# Substitutions in a minibinder designed against MraZ

The target was the transcriptional regulator MraZ from Chthonomonadetes.

Target sequence: MDEGADYGFWGEFEHGVDDKGRVVMPMDFREKLGDEFVLTRGPEKAIFVFPLSEWRKIESKLRGPVLNRQQAYLRQMMAGSRTIVKLDPQARLAIPKHLRDWSTISPSQTAVIIGQDNKLEIWAKAAWDAKVSTFTYDSLYEAAEAVGLATEFAAG

Starting binder sequence: SEKERAIEALLSMLDVLMNKMERAEAAASSGSGSDDDDDGGSFTEDDSNAMWAVMWALVDLLTQ

All structures, and all judgments of whether binding rose, fell or held steady, were computed rather than measured.

## The binder's tryptophans, C-terminal end and position 15

W56I was evaluated, and the resulting binder was predicted to hold the target far more loosely than the starting design. In the binder's second helix, W56 had nestled among the target's T40, G42, P43, F48, F50 and W55 and hydrogen-bonded to the backbone of R41. With isoleucine, the complex could not be modelled reliably. The smaller side chain probably could not fill this site, and it has no hydrogen-bond donor.

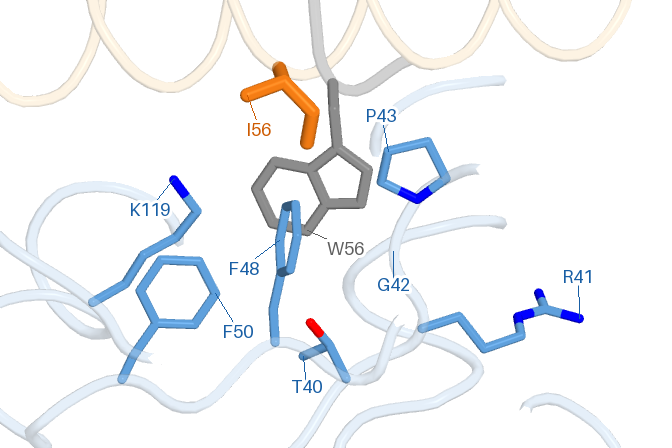
W56I beside the target's T40, R41, G42, P43, F48 and F50, with the old side chain gray, the new one orange and target residues blue. These views use one predicted model apiece and draw its polar contacts as dashes; some don't hold up in repeat predictions, and the text doesn't count them.

W56R/L62E left the binder much weaker in the prediction, with no well-defined placement on the target. Arginine brought a charge to the largely nonpolar site of W56, while glutamate replaced a leucine that had rested against the target's own L62. Either mismatch could have contributed.

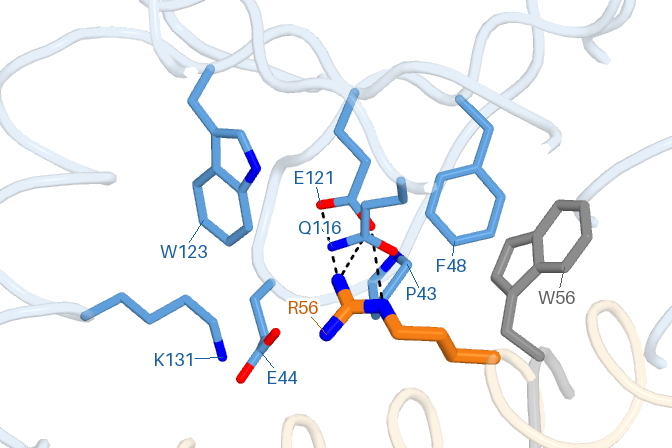
W56R with the target's P43, E44, F48, Q116, E121 and W123.

With D15P/Q64N on the binder, predicted binding was down relative to the running best, still the starting design, and the docking was uncertain. D15, in the first helix, had formed a salt bridge with the target's R69, whereas the terminal Q64 had only grazed the target's K61. Proline lacks a backbone NH and may have distorted the helix, although the two substitutions were not separated.

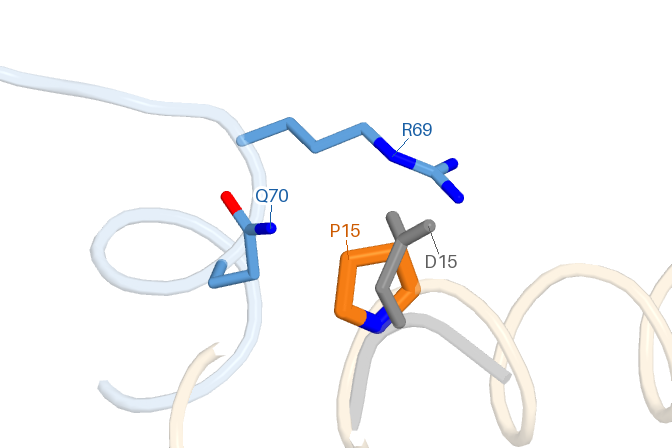
D15P, laid onto the earlier design's pose, with the target's R69 and Q70.

The binder was changed by V59W/T63D. A large predicted impairment followed, and no dependable bound arrangement emerged. Near the end of the second helix, V59 had contacted the target's M78, and T63 its I58 and K61. Tryptophan may have been too bulky, or aspartate poorly suited to lying beside the nonpolar I58.

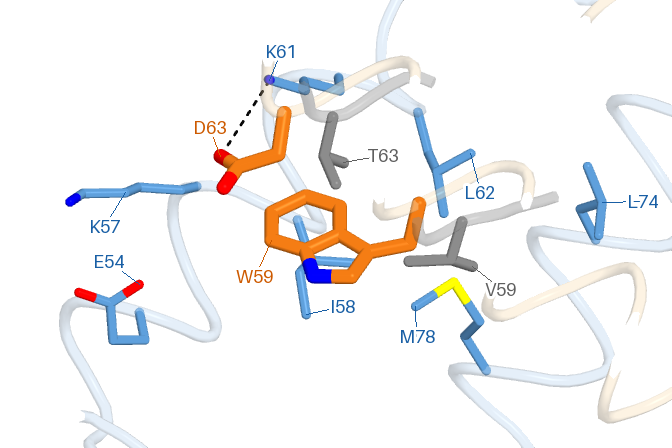
V59W/T63D with the target's I58, K61, L62, L74 and M78.

Swapping in W52E gave a far weaker predicted binder whose position on the target was unresolved. W52, one helical turn before W56, had lain against the target's R41, M77, S81 and W102. Glutamate could in principle pair with R41, but this apparently did not make up for losing the broad ring. The starting design remained the running best.

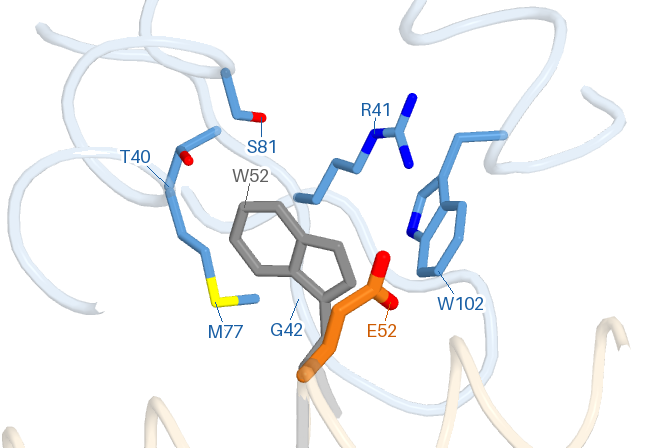
W52E, laid onto the earlier design's pose, with the target's R41, M77, S81 and W102.

## The face along the target's Q70 to M78

D15G was evaluated, and the resulting binder was predicted to be tighter than the running best. The salt bridge to the target's R69 disappeared, and glycine only brushed R69 and Q70. Elsewhere, the binder's L11 gained contact with the target's Q71, L14 with Y73 and W52 with M78, while M51 lost contact with M77. Although glycine usually destabilizes helices, removing the side chain may have let this one settle more favorably against the target. The lost salt bridge therefore seemed an unlikely explanation for the D15P/Q64N result. D15G was carried forward.

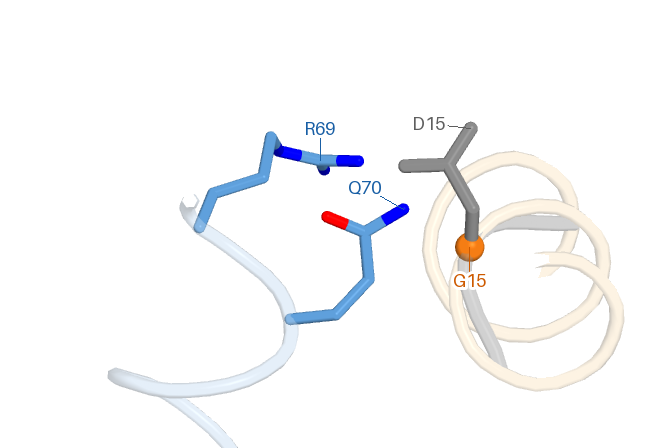
D15G with the target's R69 and Q70.

L14I left the binder weaker in the prediction. In the first helix, L14 had reached both Q70 and Y73 of the target, but isoleucine reached only Q70. The binder's L11 also lost its backbone hydrogen bond to Q70 and its packing against Q70 and Q71. Isoleucine branches closer to the backbone than leucine, which may have disturbed the fit of this whole turn.

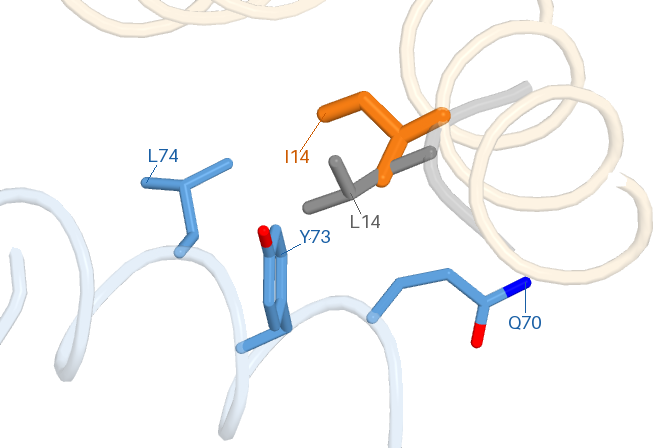
L14I with the target's Q70, Y73 and L74.

With M55F on the binder, predicted binding fell below that of the running best. M55, in the second helix, had lain across the target's Y73, L74, M77 and M78, and phenylalanine kept all but Y73. The binder's W52 and W56 both lost contact with the target's M78, and L11 with Q71. New contacts, including a backbone hydrogen bond between the binder's T63 and the target's K61, did not compensate. The rigid ring may have crowded the neighboring tryptophans.

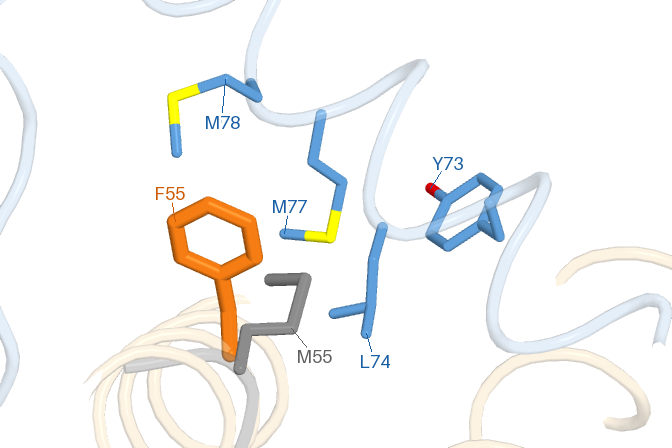
M55F with the target's Y73, L74, M77 and M78.

The binder was changed by L14A, and a large impairment of predicted binding followed. Alanine still touched the target's Q70 but not Y73. The binder's L11 no longer leaned on the target's Q70 and Q71, and W52 parted from M78. Together with L14I, this suggested that both the size and the shape of leucine mattered here.

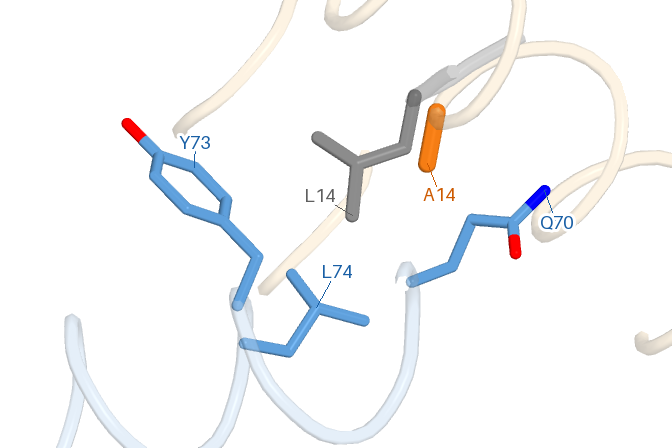
L14A with the target's Q70, Y73 and L74.

Swapping in M55L left the binder about equally good in the prediction, and the running best kept its methionine. Like phenylalanine, leucine contacted the target's L74, M77 and M78 but not Y73, yet it left the other contacts unchanged. Reaching Y73 from this position thus appeared dispensable, and the cost of M55F more likely came from the ring's bulk or shape.

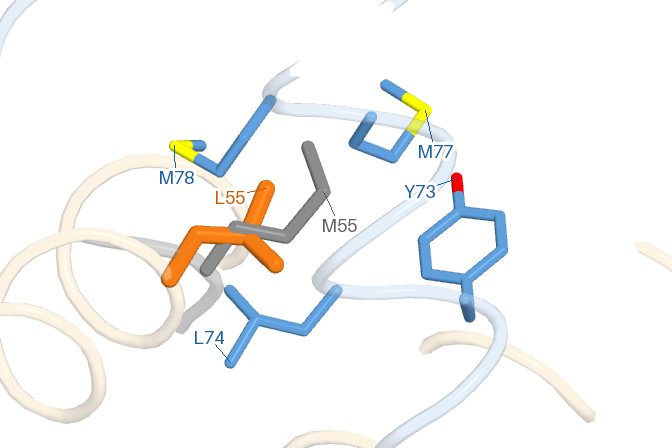
M55L with the target's Y73, L74, M77 and M78.

L14P/L58I was evaluated, and the resulting binder was predicted to be far looser than the running best. The binder's L14 had contacted the target's Q70 and Y73, and its L58 the target's L74, but the variant could not be placed with confidence. A helix-breaking proline at an already sensitive position was a plausible cause, though L58I was never tested alone.

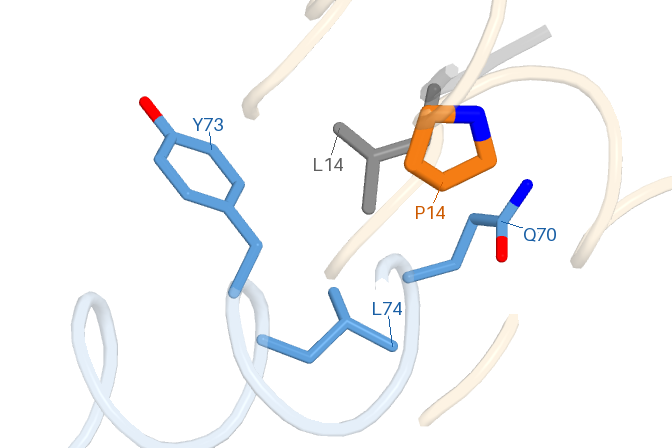
L14P with the target's Q70, Y73 and L74.

## Around the target's R69 and the W56 site

M18L/E45D left the binder weaker in the prediction. In the first helix, leucine retained the contacts of M18 with the target's R69, Q70 and Y73, although the binder's L14 lost Y73. In the second helix, E45 had formed a salt bridge with the target's K45, whereas the shorter aspartate made no lasting contact. This variant alone could not apportion the loss between the two sites.

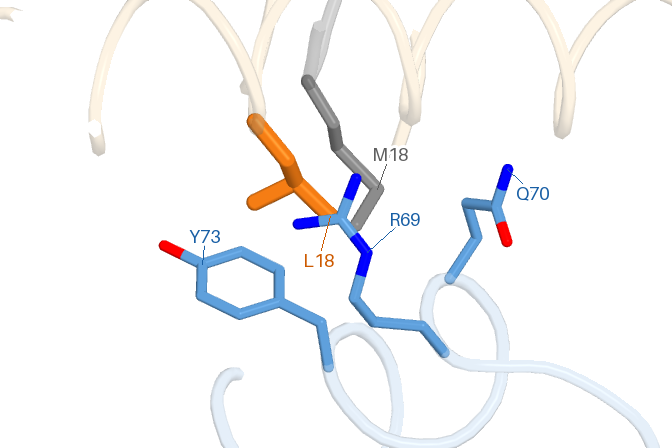
M18L with the target's R69, Q70 and Y73.

With E22R/L62V on the binder, predicted binding was far below that of the running best. E22, in the first helix, had formed a salt bridge with the target's R69, and arginine put a like charge there instead. The binder's L11 lost its backbone hydrogen bond to the target's Q70, L14 lost Y73 and W52 lost M78. At position 62, leucine and valine alike only skimmed the target's K61 and L62. Repulsion was therefore the more plausible cause, but it was not isolated.

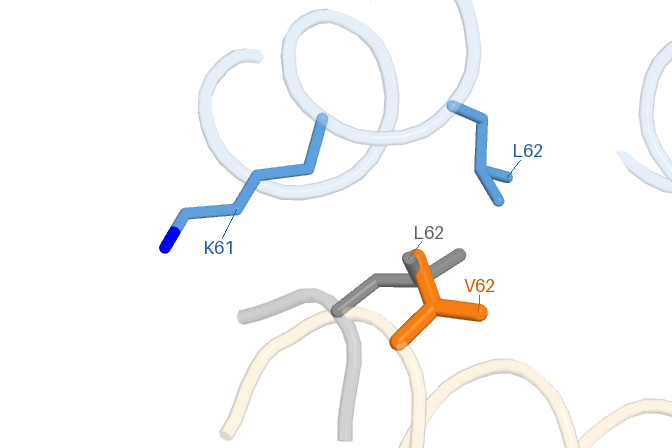
L62V with the target's K61 and L62.

The binder was changed by M18L alone. The result was an impairment of predicted binding, so this substitution could weaken the design without E45D. Leucine again touched the target's R69, Q70 and Y73, while the binder's L14 lost Y73 and V59 gained L74. These small shifts did not clearly explain the outcome, but unbranched, flexible methionine may simply have fitted better.

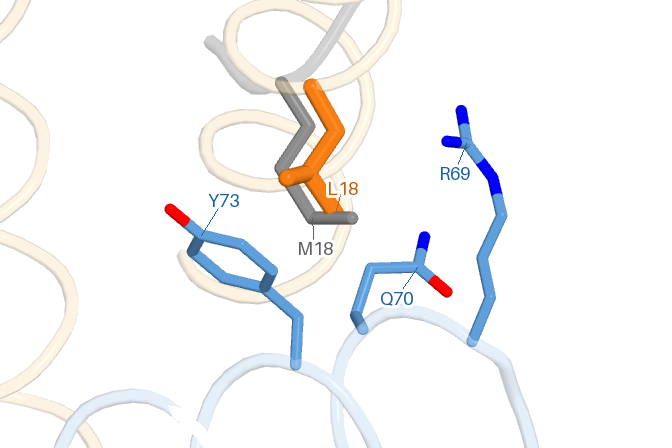
M18L with the target's R69, Q70 and Y73.

Swapping in W56I, this time on the D15G background, gave a far weaker predicted binder. Here W56 had reached the target's M78 as well as its earlier partners, and had kept its hydrogen bond to the R41 backbone. Isoleucine once more yielded no reliable complex, suggesting that D15G had not relieved the dependence on this tryptophan.

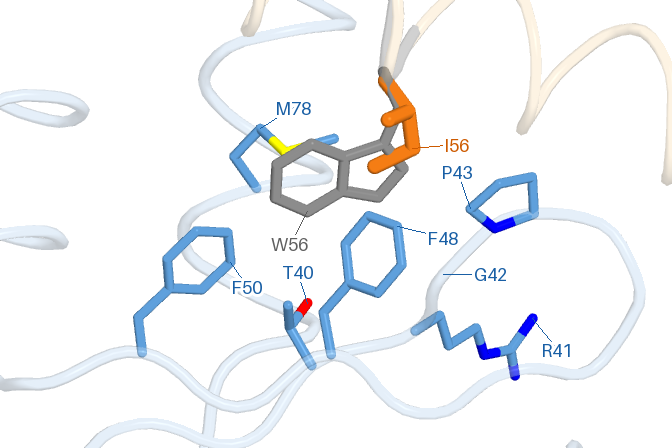
W56I, laid onto the earlier design's pose, with the target's T40, R41, G42, P43, F48, F50 and M78.

M18F was evaluated, and the resulting binder was predicted to be looser than the running best. Phenylalanine kept only Y73 of methionine's target partners, giving up R69 and Q70. The binder's L11 lost its hydrogen bond to Q70 and its contact with Q71, and L14 also left Q70, although some packing was gained elsewhere. As with leucine, a less adaptable side chain seemed to suit position 18 poorly.

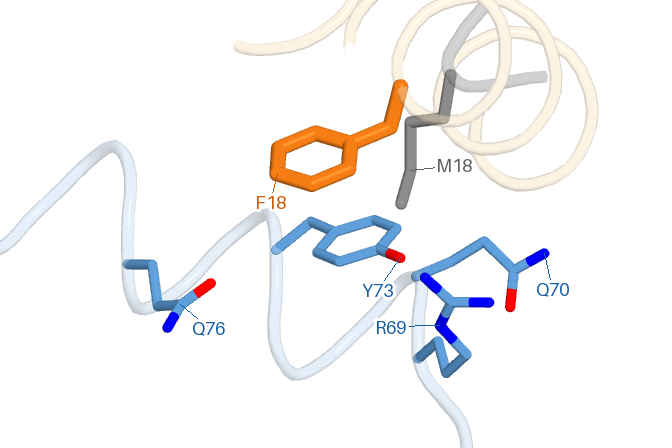
M18F with the target's R69, Q70, Y73 and Q76.

## The edges of the interface

L11K left the binder weaker in the prediction. Lysine preserved the backbone hydrogen bond to the target's Q70 but not the packing of leucine against Q70 and Q71, and the binder's L14 lost contact with Y73. Although both glutamines are polar, this part of the target appeared to favor a side chain that could cover them over a flexible, charged one.

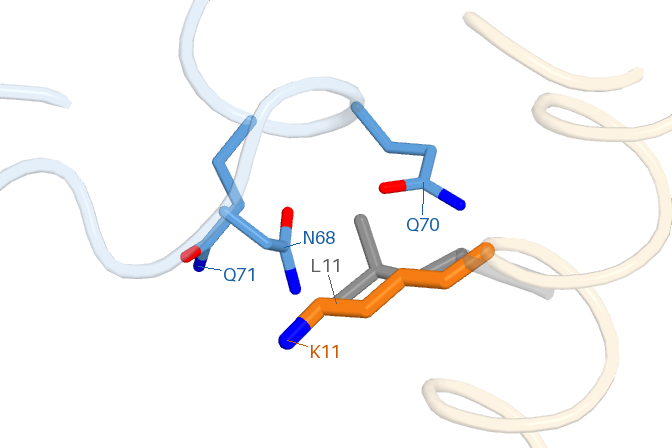
L11K with the target's N68, Q70 and Q71.

With S48E on the binder, predicted binding rose above that of the running best. S48, one turn before W52, had scarcely reached the target's W102. The longer glutamate lay against W102 and formed a salt bridge with the target's R41, which probably outweighed the loss of contact between the binder's L14 and the target's Y73. Unlike W52E, this substitution placed an acid near R41 while keeping the tryptophan. S48E was carried forward alongside D15G.

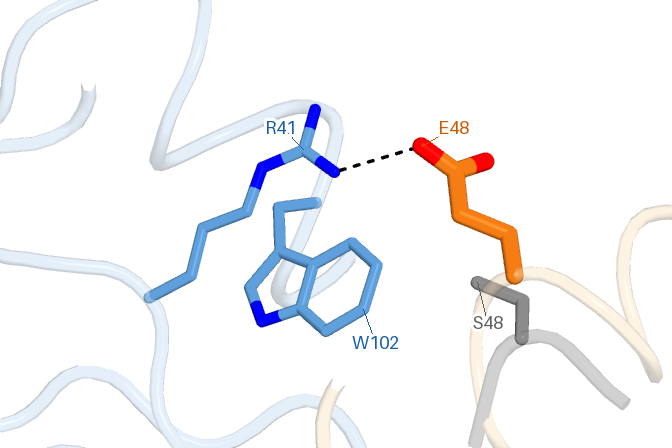
S48E with the target's R41 and W102.

The binder was changed by L11Y/M21E, and an enhancement of predicted binding followed. In the running best, L11 had been linked to the target only by its backbone hydrogen bond to Q70, whereas tyrosine spread across Q70, Q71 and L74. Farther along the first helix, glutamate exchanged the packing of M21 against the target's Y73 for a hydrogen bond to it, and the binder's L14 regained contact with Y73. Both substitutions were carried forward, and neither could be credited separately.

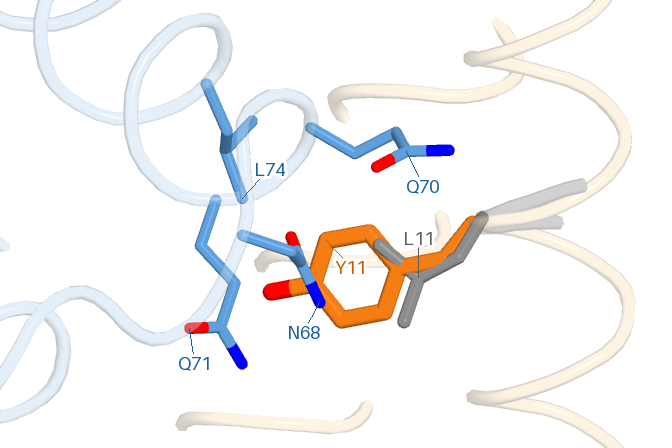
L11Y with the target's N68, Q70, Q71 and L74.

## The interface as a whole

The best design carried L11Y/D15G/M21E/S48E. It was predicted to bind far better than the starting design, and its interface was modelled with confidence.

Best binder sequence: SEKERAIEALYSMLGVLMNKEERAEAAASSGSGSDDDDDGGSFTEDDENAMWAVMWALVDLLTQ

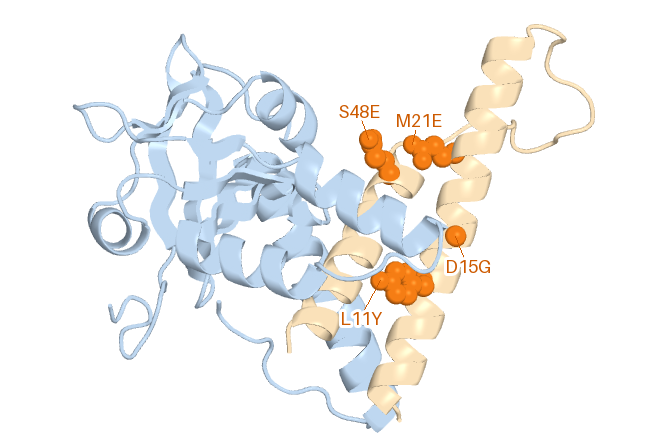
The whole final complex, with the target pale blue, the binder pale orange and the side chains that differ from the start as orange spheres.

On the binder's second helix, the predictions favored two tryptophans: W56 in the site formed by the target's T40 to P43, F48, F50 and W55, and W52 against its R41, M77, M78, S81 and W102. Every replacement tried at either position was very costly. Between them, position 55 accepted methionine or leucine, while phenylalanine fared worse. At the edge, glutamate at position 48 was favored beside the target's R41.

On the first helix, which lay along the target's R69 to L74, the predictions favored leucine at position 14, flexible methionine at 18 and glycine over aspartate at 15. They also favored tyrosine at 11 together with a hydrogen-bonding glutamate at 21, and disfavored lysine at 11.

Evidence from paired substitutions was less certain. It supported keeping the binder's E22 opposite the target's R69, and V59 and T63 against the target's I58, K61 and M78, while avoiding proline in the first helix. Overall, the predictions favored closely fitted aromatic and aliphatic side chains at the center, with glutamates placed to meet the target's arginines without displacing that packing.